User: I want to learn what makes a nanobody better against one target, a PqqD family protein from an Acidobacteriota bacterium. Its sequence, possibly one domain of the full protein, is: MSAPQPVVESVRPAQNPLAAWREMEGVVVVISPEDSVLHELNPTAGFIWKHATGERSMEQIAQLLALEFDVDFRTALADTHELVKDLVQKNLLHIRSGSPAEVSRG
The 114-residue starting nanobody, numbered straight along the chain, is: QVQLVESGGGLVQAEGSLRLSCLVSGDLFNYGALGWYRQAPGKQREFVARIFKSGNTYYADSVRGRFTISKDNSKKTLYLQMGSLQPEDTAVYYCRLESLRSYWGQGTQVTVSS
Where does the nanobody sit?

Reply: It sits on a mixed surface of the target. Pro43, Thr44, Ala45, Asp79 and Leu83 lie in helices, while Glu25, Gly26, Asn42, Phe69 and Asp70 lie in loops. From the nanobody, CDR1 places Tyr31 against Thr44, Leu65, Phe69, Val71, Thr75 and Asp79, and Ala33 against Pro43. In CDR2, Phe52 covers Gly26 and Pro43, Lys53 rests on Phe69, and Tyr58 covers Glu25 and Gly26. In CDR3, the backbone of Ser99 hydrogen-bonds to Asn42, Leu100 nestles among Thr44, Ala45, Asp79 and Leu83, and Arg101 forms a salt bridge with Asp79. Structures and binding effects alike come from a structure prediction model's scoring of the interface; none is measured.

User: Take R50F, Y58G and E98Q together. What do they do?

Reply: In the starting design, Arg50 only grazes the target's Val27, Tyr58 covers Glu25 and Gly26, and Glu98 has no steady contact. Together, the three mutations are expected to hurt binding, so the starting design remains the running best. The model finds no reliable placement for the new side chains. Losing the Tyr58 ring to a bare glycine may contribute, but the shares can't be separated.

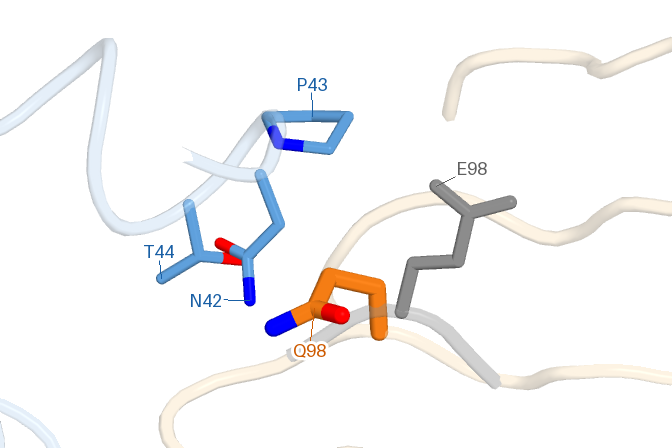
E98Q modelled onto the earlier design's pose, near target residues Asn42, Pro43 and Thr44, with the old side chain gray, the new one orange and the target blue. Throughout, dashed lines are the polar contacts of just the one model drawn; only those that persist from model to model count as bonds in the text.

User: What about G32K with L100I?

Reply: Gly32 in CDR1 lightly touches the target's Thr44, and Leu100 in CDR3 sits against Thr44, Ala45, Asp79 and Leu83. This pair is predicted to weaken binding, and neither mutation is kept. No dependable contacts emerge for Lys32 or Ile100. One possible reason is the long, charged lysine replacing a residue with no side chain, yet the change at Leu100 could matter as much.

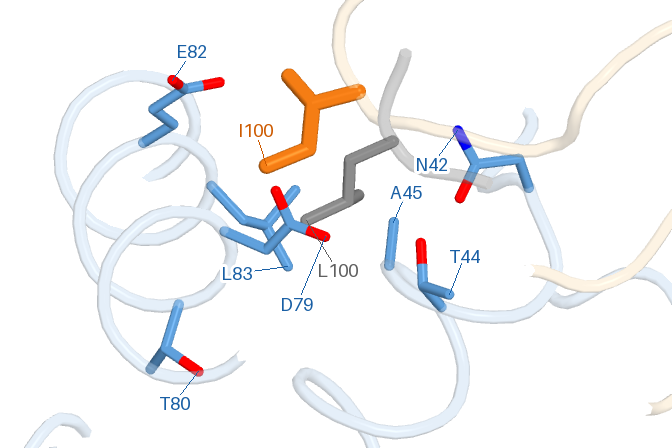
L100I beside target residues Thr44, Ala45, Asp79 and Leu83.

User: Now Y31Q alone?

Reply: Tyr31 has the broadest reach in the starting design: Thr44, Leu65, Phe69, Val71, Thr75 and Asp79, with a hydrogen bond to Asp79. Changing it to glutamine is expected to hurt, so Tyr31 stays. The model is unsure where Gln31 goes. Probably a long polar side chain suits the greasy patch of Leu65, Phe69 and Val71 poorly.

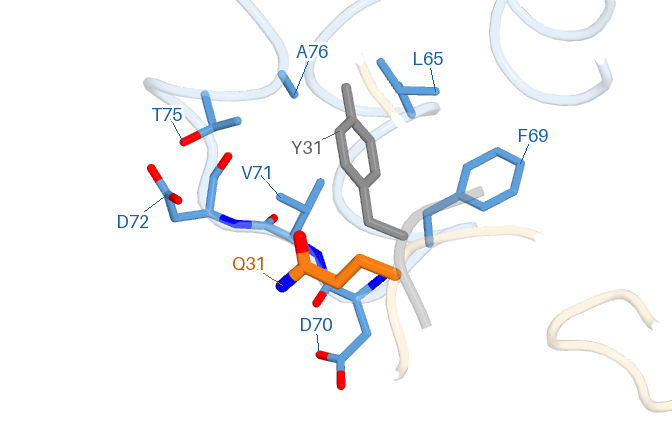
Y31Q modelled onto the earlier design's pose, near target residues Leu65, Phe69, Val71 and Thr75.

User: And R101Y?

Reply: Arg101 in CDR3 makes a salt bridge with the target's Asp79. Predicted binding weakens with tyrosine here, and the running best is unchanged. Tyr101 has no trustworthy contacts in the model. The likely cost is the positive charge that pairs with Asp79, which tyrosine can't replace.

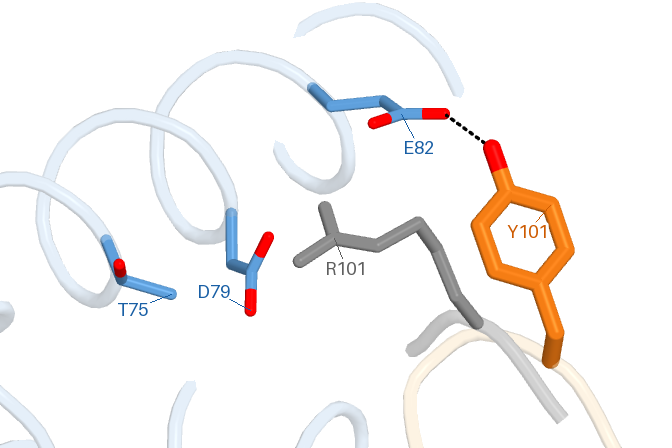
R101Y near target residues Thr75, Asp79 and Glu82.

User: Suppose Y58E, E98V and S99D come together.

Reply: Tyr58 covers Glu25 and Gly26, Glu98 has no steady partner, and the backbone of Ser99 hydrogen-bonds to Asn42. The combination is expected to hurt, and all three mutations are dropped. None of the new residues gets a firm placement. Y58E puts a negative charge near the target's Glu25, which probably repels it, though the other two changes may share the blame.

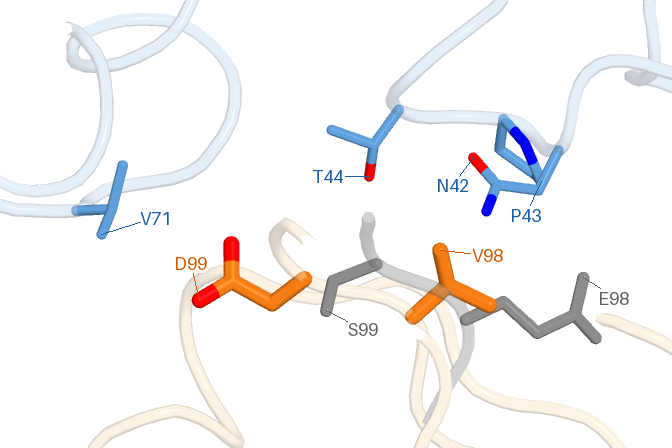
E98V and S99D modelled onto the earlier design's pose, near target residues Asn42, Pro43 and Thr44.

User: What if Y31V, S99R and L100I are combined?

Reply: That alters the wide Tyr31 contact, the Ser99 backbone bond to Asn42 and the Leu100 packing on Thr44, Ala45, Asp79 and Leu83. Binding is again predicted to weaken, so the starting design is still the running best. The model can't settle the three new residues. With three contact positions changed at once, the predictions don't show which one matters.

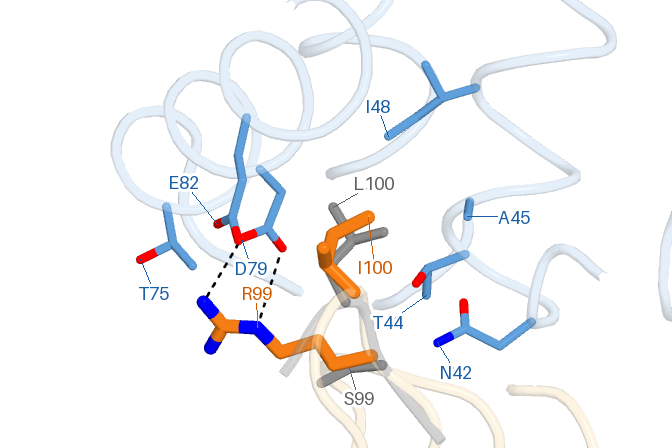
S99R and L100I beside target residues Asn42, Thr44, Ala45 and Asp79.

User: R50I with L100N?

Reply: Arg50 just brushes Val27, while Leu100 sits against Thr44, Ala45, Asp79 and Leu83. This design is expected to hurt binding, and neither mutation carries forward. Contacts for Ile50 and Asn100 remain uncertain. Polar asparagine is probably a poor match for Ala45 and Leu83, but R50I isn't ruled out as a cause.

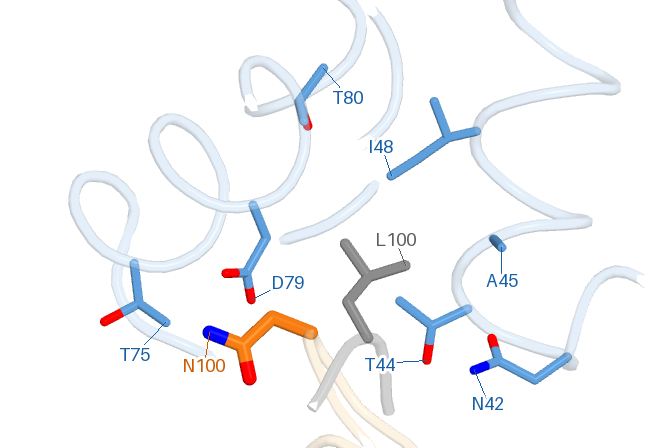
L100N modelled onto the earlier design's pose, near target residues Asn42, Thr44, Ala45 and Asp79.

User: Next, Y58N by itself.

Reply: Here only the CDR2 tyrosine over the target's Glu25 and Gly26 changes. The mutation is predicted to weaken binding, and Tyr58 is retained. Asn58 has no well-defined contacts. Asparagine is smaller and lacks the aromatic ring, so it likely covers this loop less well.

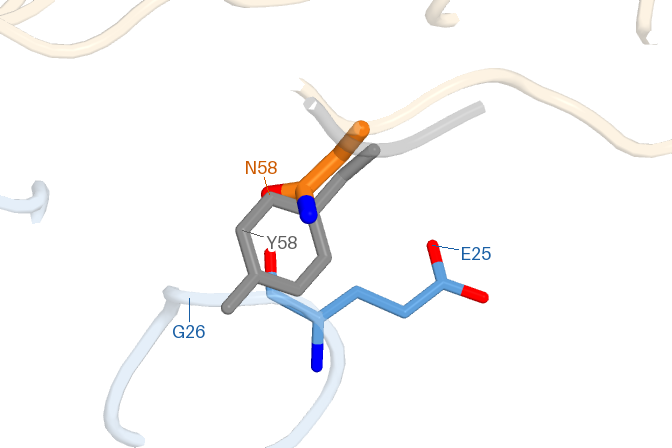
Y58N beside target residues Glu25 and Gly26.

User: Y31G removes the tyrosine side chain altogether. What happens?

Reply: Everything the Tyr31 side chain does is at stake, from the packing on Leu65, Phe69 and Val71 to the hydrogen bond with Asp79. Yet the mutation is predicted to strengthen binding greatly, and this design becomes the running best. Gly31 itself merely skims Thr44, Phe69 and Asp70. Nearby, Asn30 now packs on Asp70 and bonds to it backbone to backbone, and Phe47 reaches Glu25, while Leu100 lets go of Thr44. Perhaps losing the bulk lets CDR1 settle into these other contacts.

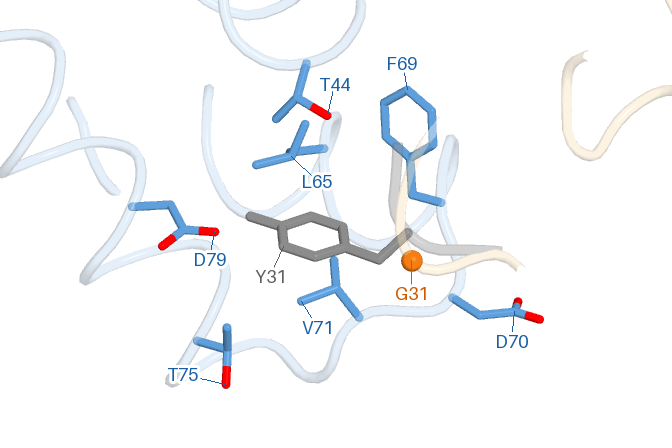
Y31G near target residues Thr44, Phe69, Asp70 and Asp79.

User: With Gly31 in place, what do N56T and Y59S do?

Reply: Both are in CDR2. Asn56 has no steady contact with the target, and Tyr59 only grazes Glu25. The pair is expected to help, so Thr56 and Ser59 join Gly31 in the running best. Thr56 still has no steady contact, and Ser59 still only grazes Glu25. The contacts don't explain the gain, nor do they show which mutation brings it.

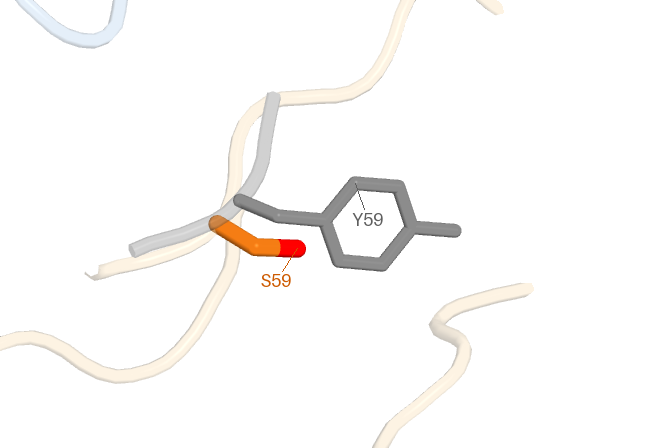
Y59S in CDR2, with no target residue close enough to be drawn.

User: Y58Q, on that new background?

Reply: Tyr58 still covers Glu25 and Gly26. Glutamine is predicted to weaken binding greatly, and the running best keeps its tyrosine. The model gives Gln58 no clear seat. As with asparagine, a polar chain without a ring is probably a poor substitute on this loop.

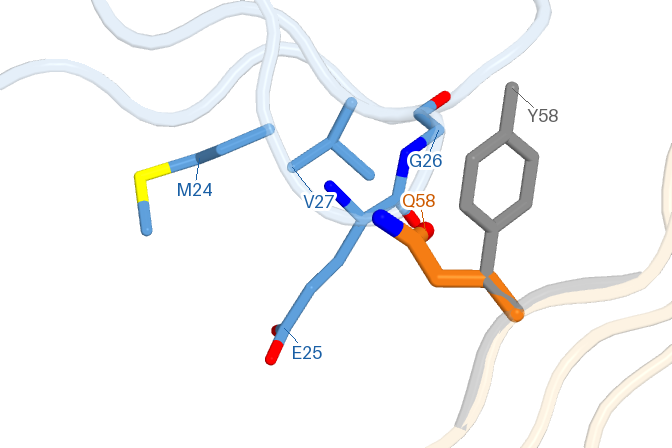
Y58Q modelled onto the earlier design's pose, near target residues Glu25, Gly26 and Val27.

User: Then D27G, L28R and G31A, all in CDR1.

Reply: Asp27 and Leu28 each lightly touch the target's Asp70, and Gly31 skims Phe69 and Asp70. Together, these mutations are expected to help, and all three are carried forward. Gly27 and Arg28 lose their light touches, while Ala31 brushes Thr44 as well as Phe69 and Asp70. Removing a negative charge near Asp70 may ease repulsion, but no design tests D27G alone.

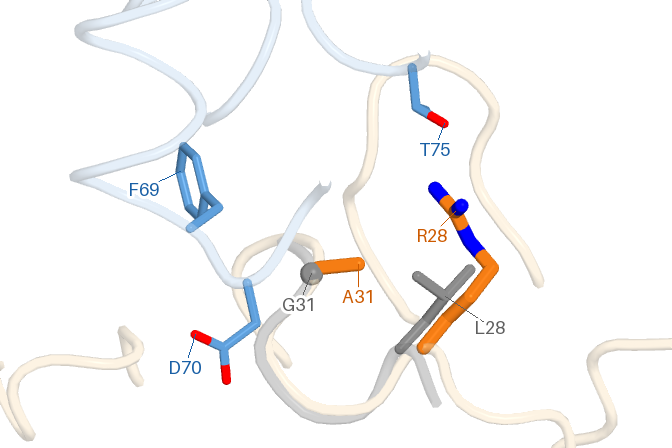
L28R and G31A near target residues Phe69, Asp70 and Thr75.

User: From there, N30G, A31L and S59I?

Reply: Asn30 packs on Asp70 and shares a backbone-to-backbone hydrogen bond with it, Ala31 brushes Thr44, Phe69 and Asp70, and Ser59 grazes Glu25. The trio is predicted to weaken binding greatly, so none of it is kept. The new residues have no reliable positions. N30G removes the side chain beside Asp70 and A31L adds bulk; either could be costly, and the design can't tell them apart.

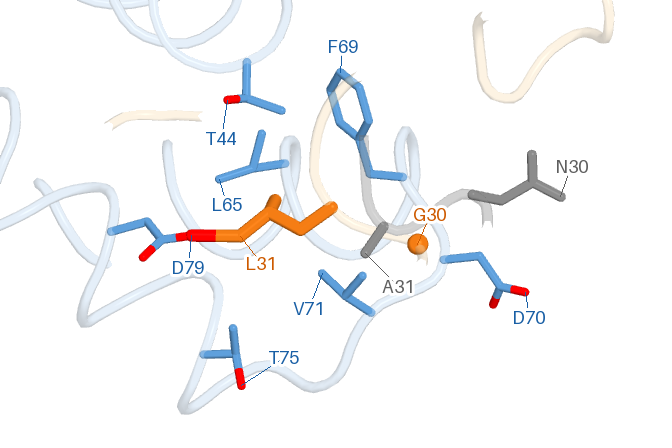
N30G and A31L near target residues Thr44, Phe69, Asp70 and Asp79.

User: How about R50K, Y58F and E98L?

Reply: In the running best, Arg50 does more than at the start: its side chain hydrogen-bonds to the backbone of Glu25 and packs on Pro43. Tyr58 covers Glu25 and Gly26. Glu98 packs on Pro43, and its backbone hydrogen-bonds to Thr44. Changing all three is expected to hurt badly, and the running best stands. No convincing contacts form at the new residues. Lysine keeps the charge and phenylalanine keeps the ring, so those features alone don't rescue this combination; the contacts don't single out a culprit.

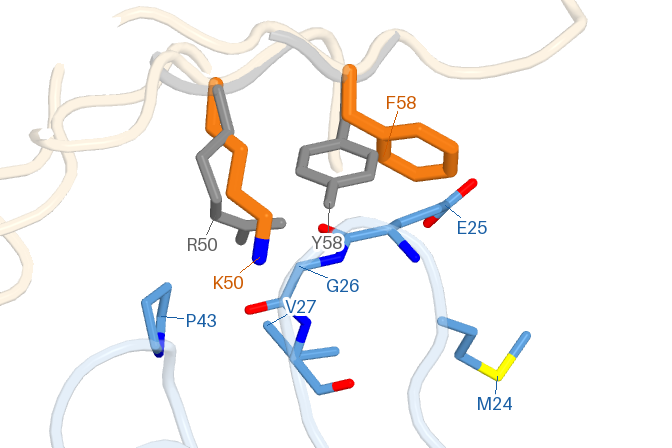
R50K and Y58F modelled onto the earlier design's pose, near target residues Glu25, Gly26 and Pro43.

User: G32D, R50Y and L100N together?

Reply: Gly32 brushes Thr44 and Phe69, Arg50 holds the Glu25 backbone and Pro43, and Leu100 now sits against Ala45, Asp79, Glu82 and Leu83. A large loss of binding is predicted, and all three mutations are left out. The model can't place the replacements with confidence. Asp32 adds a negative charge to a site that already has Asp70 and Asp79, a plausible problem, but one of three.

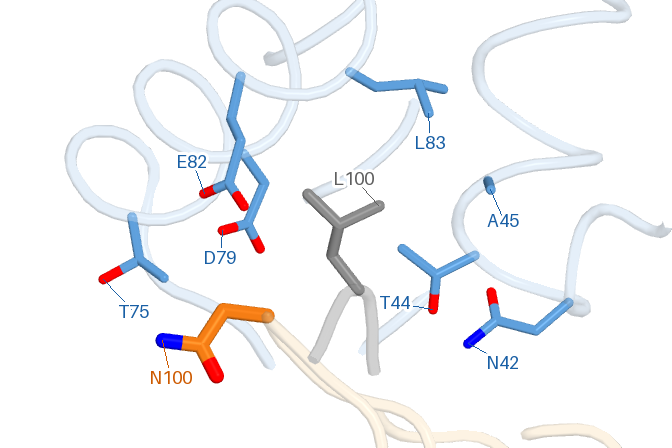
L100N modelled onto the earlier design's pose, near target residues Ala45, Asp79, Glu82 and Leu83.

User: R50L on its own?

Reply: This isolates Arg50, with its hydrogen bond to the Glu25 backbone and its packing on Pro43. The single mutation is expected to hurt badly, so Arg50 stays. Leu50 finds no stable place in the model. Leucine can't make the side-chain hydrogen bond, which is probably much of the loss.

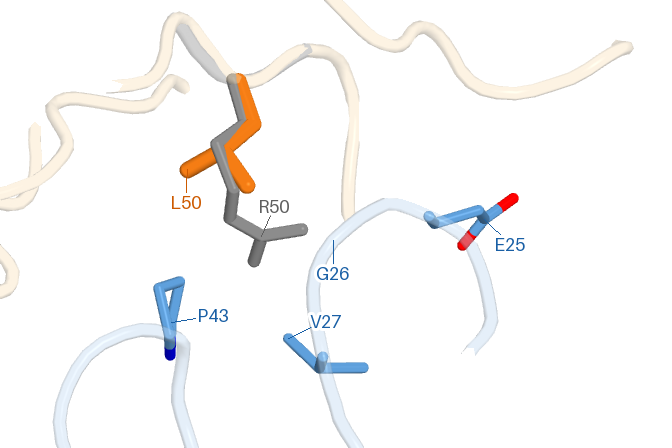
R50L modelled onto the earlier design's pose, near target residues Glu25, Gly26, Val27 and Pro43.

User: And R50Y with S99H?

Reply: The same Arg50 contacts are involved, plus the Ser99 backbone bond to Asn42. Binding is predicted to weaken greatly, and the running best doesn't change. Neither Tyr50 nor His99 has a secure position. Since R50L alone is already very costly, losing Arg50 could account for much of this; whether S99H adds harm is unclear.

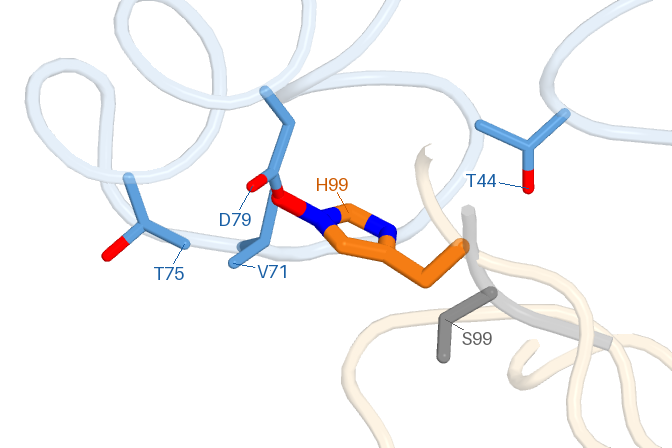
S99H near target residues Thr44, Val71, Thr75 and Asp79.

User: G32L alone?

Reply: Gly32, in CDR1, lightly touches Thr44 and Phe69. Leucine here is expected to hurt badly, and glycine is kept. Leu32 has no credible contacts in the model. Any side chain is larger than glycine's, so crowding is the likely reason.

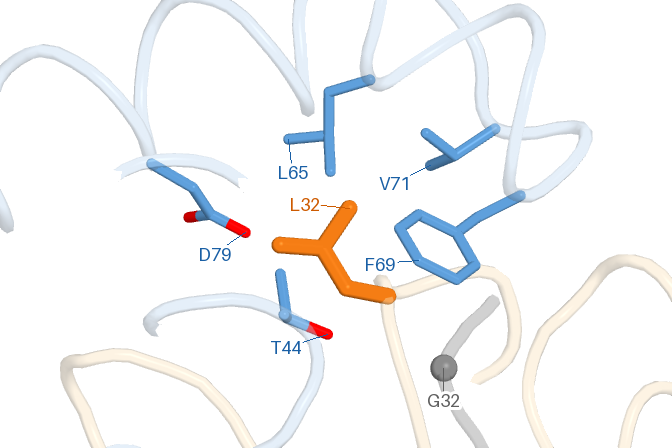
G32L near target residues Thr44, Leu65, Phe69 and Asp79.

User: Which design is the overall best?

Reply: It is the one that differs from the start by D27G, L28R, Y31A, N56T and Y59S, position 31 having passed through glycine. Its binding is predicted to be far stronger than the starting design's, and the model is confident of its interface. Its sequence is: QVQLVESGGGLVQAEGSLRLSCLVSGGRFNAGALGWYRQAPGKQREFVARIFKSGTTYSADSVRGRFTISKDNSKKTLYLQMGSLQPEDTAVYYCRLESLRSYWGQGTQVTVSS

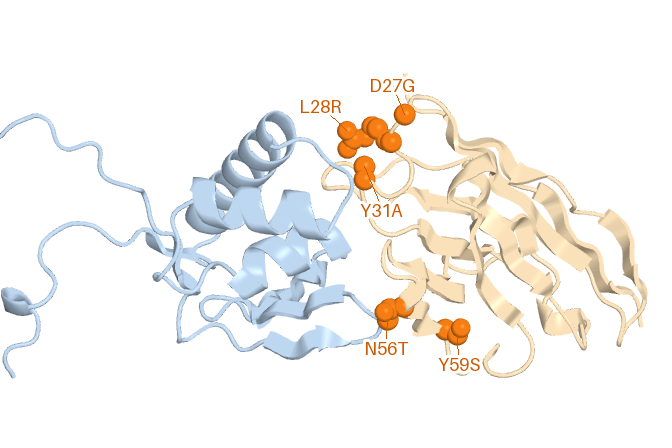
The whole final complex, with the target pale blue, the nanobody pale orange and the side chains that differ from the start shown as orange spheres.

User: So what does this target want from a binder?

Reply: The predictions favor a small residue at position 31. Glycine alone brings a large gain and alanine is part of a further one, while glutamine alone hurts, and valine and leucine appear only in combinations that lose. Position 32 favors glycine: leucine alone is very costly, and the designs with lysine or aspartate also fare worse. Beside them, Asn30 appears useful against Asp70, though it is tested only in company.

In CDR2, the predictions favor arginine at 50, whose side chain reaches the Glu25 backbone and Pro43. Leucine alone fails badly there, and every combination that replaces Arg50, even with lysine, is worse. Position 58 favors tyrosine over Glu25 and Gly26. Asparagine and glutamine each hurt alone; phenylalanine is tested only alongside other changes, so the value of the hydroxyl is open. Phe52, on Gly26, Pro43 and Phe69, and Lys53, which pairs with Asp70, are never varied; their contacts argue for keeping an aromatic and a positive charge.

In CDR3, a greasy leucine at 100 fits Ala45 and Leu83, and the backbones of Glu98 and Ser99 bond to Thr44 and Asn42. Every design that changes these three positions is worse, but always with other mutations present, so the advice is cautious. Arg101 matters in the starting design, yet its salt bridge is not among the final contacts, so its later role is uncertain.

What to avoid, then, is bulk at 31 and 32, loss of Arg50 or of the Tyr58 ring, and, more tentatively, added negative charge near Glu25, Asp70 and Asp79. The gains that include positions 27, 28, 56 and 59 come from grouped mutations with few direct contacts, so they are worth keeping together, without a firm rule for any one of them.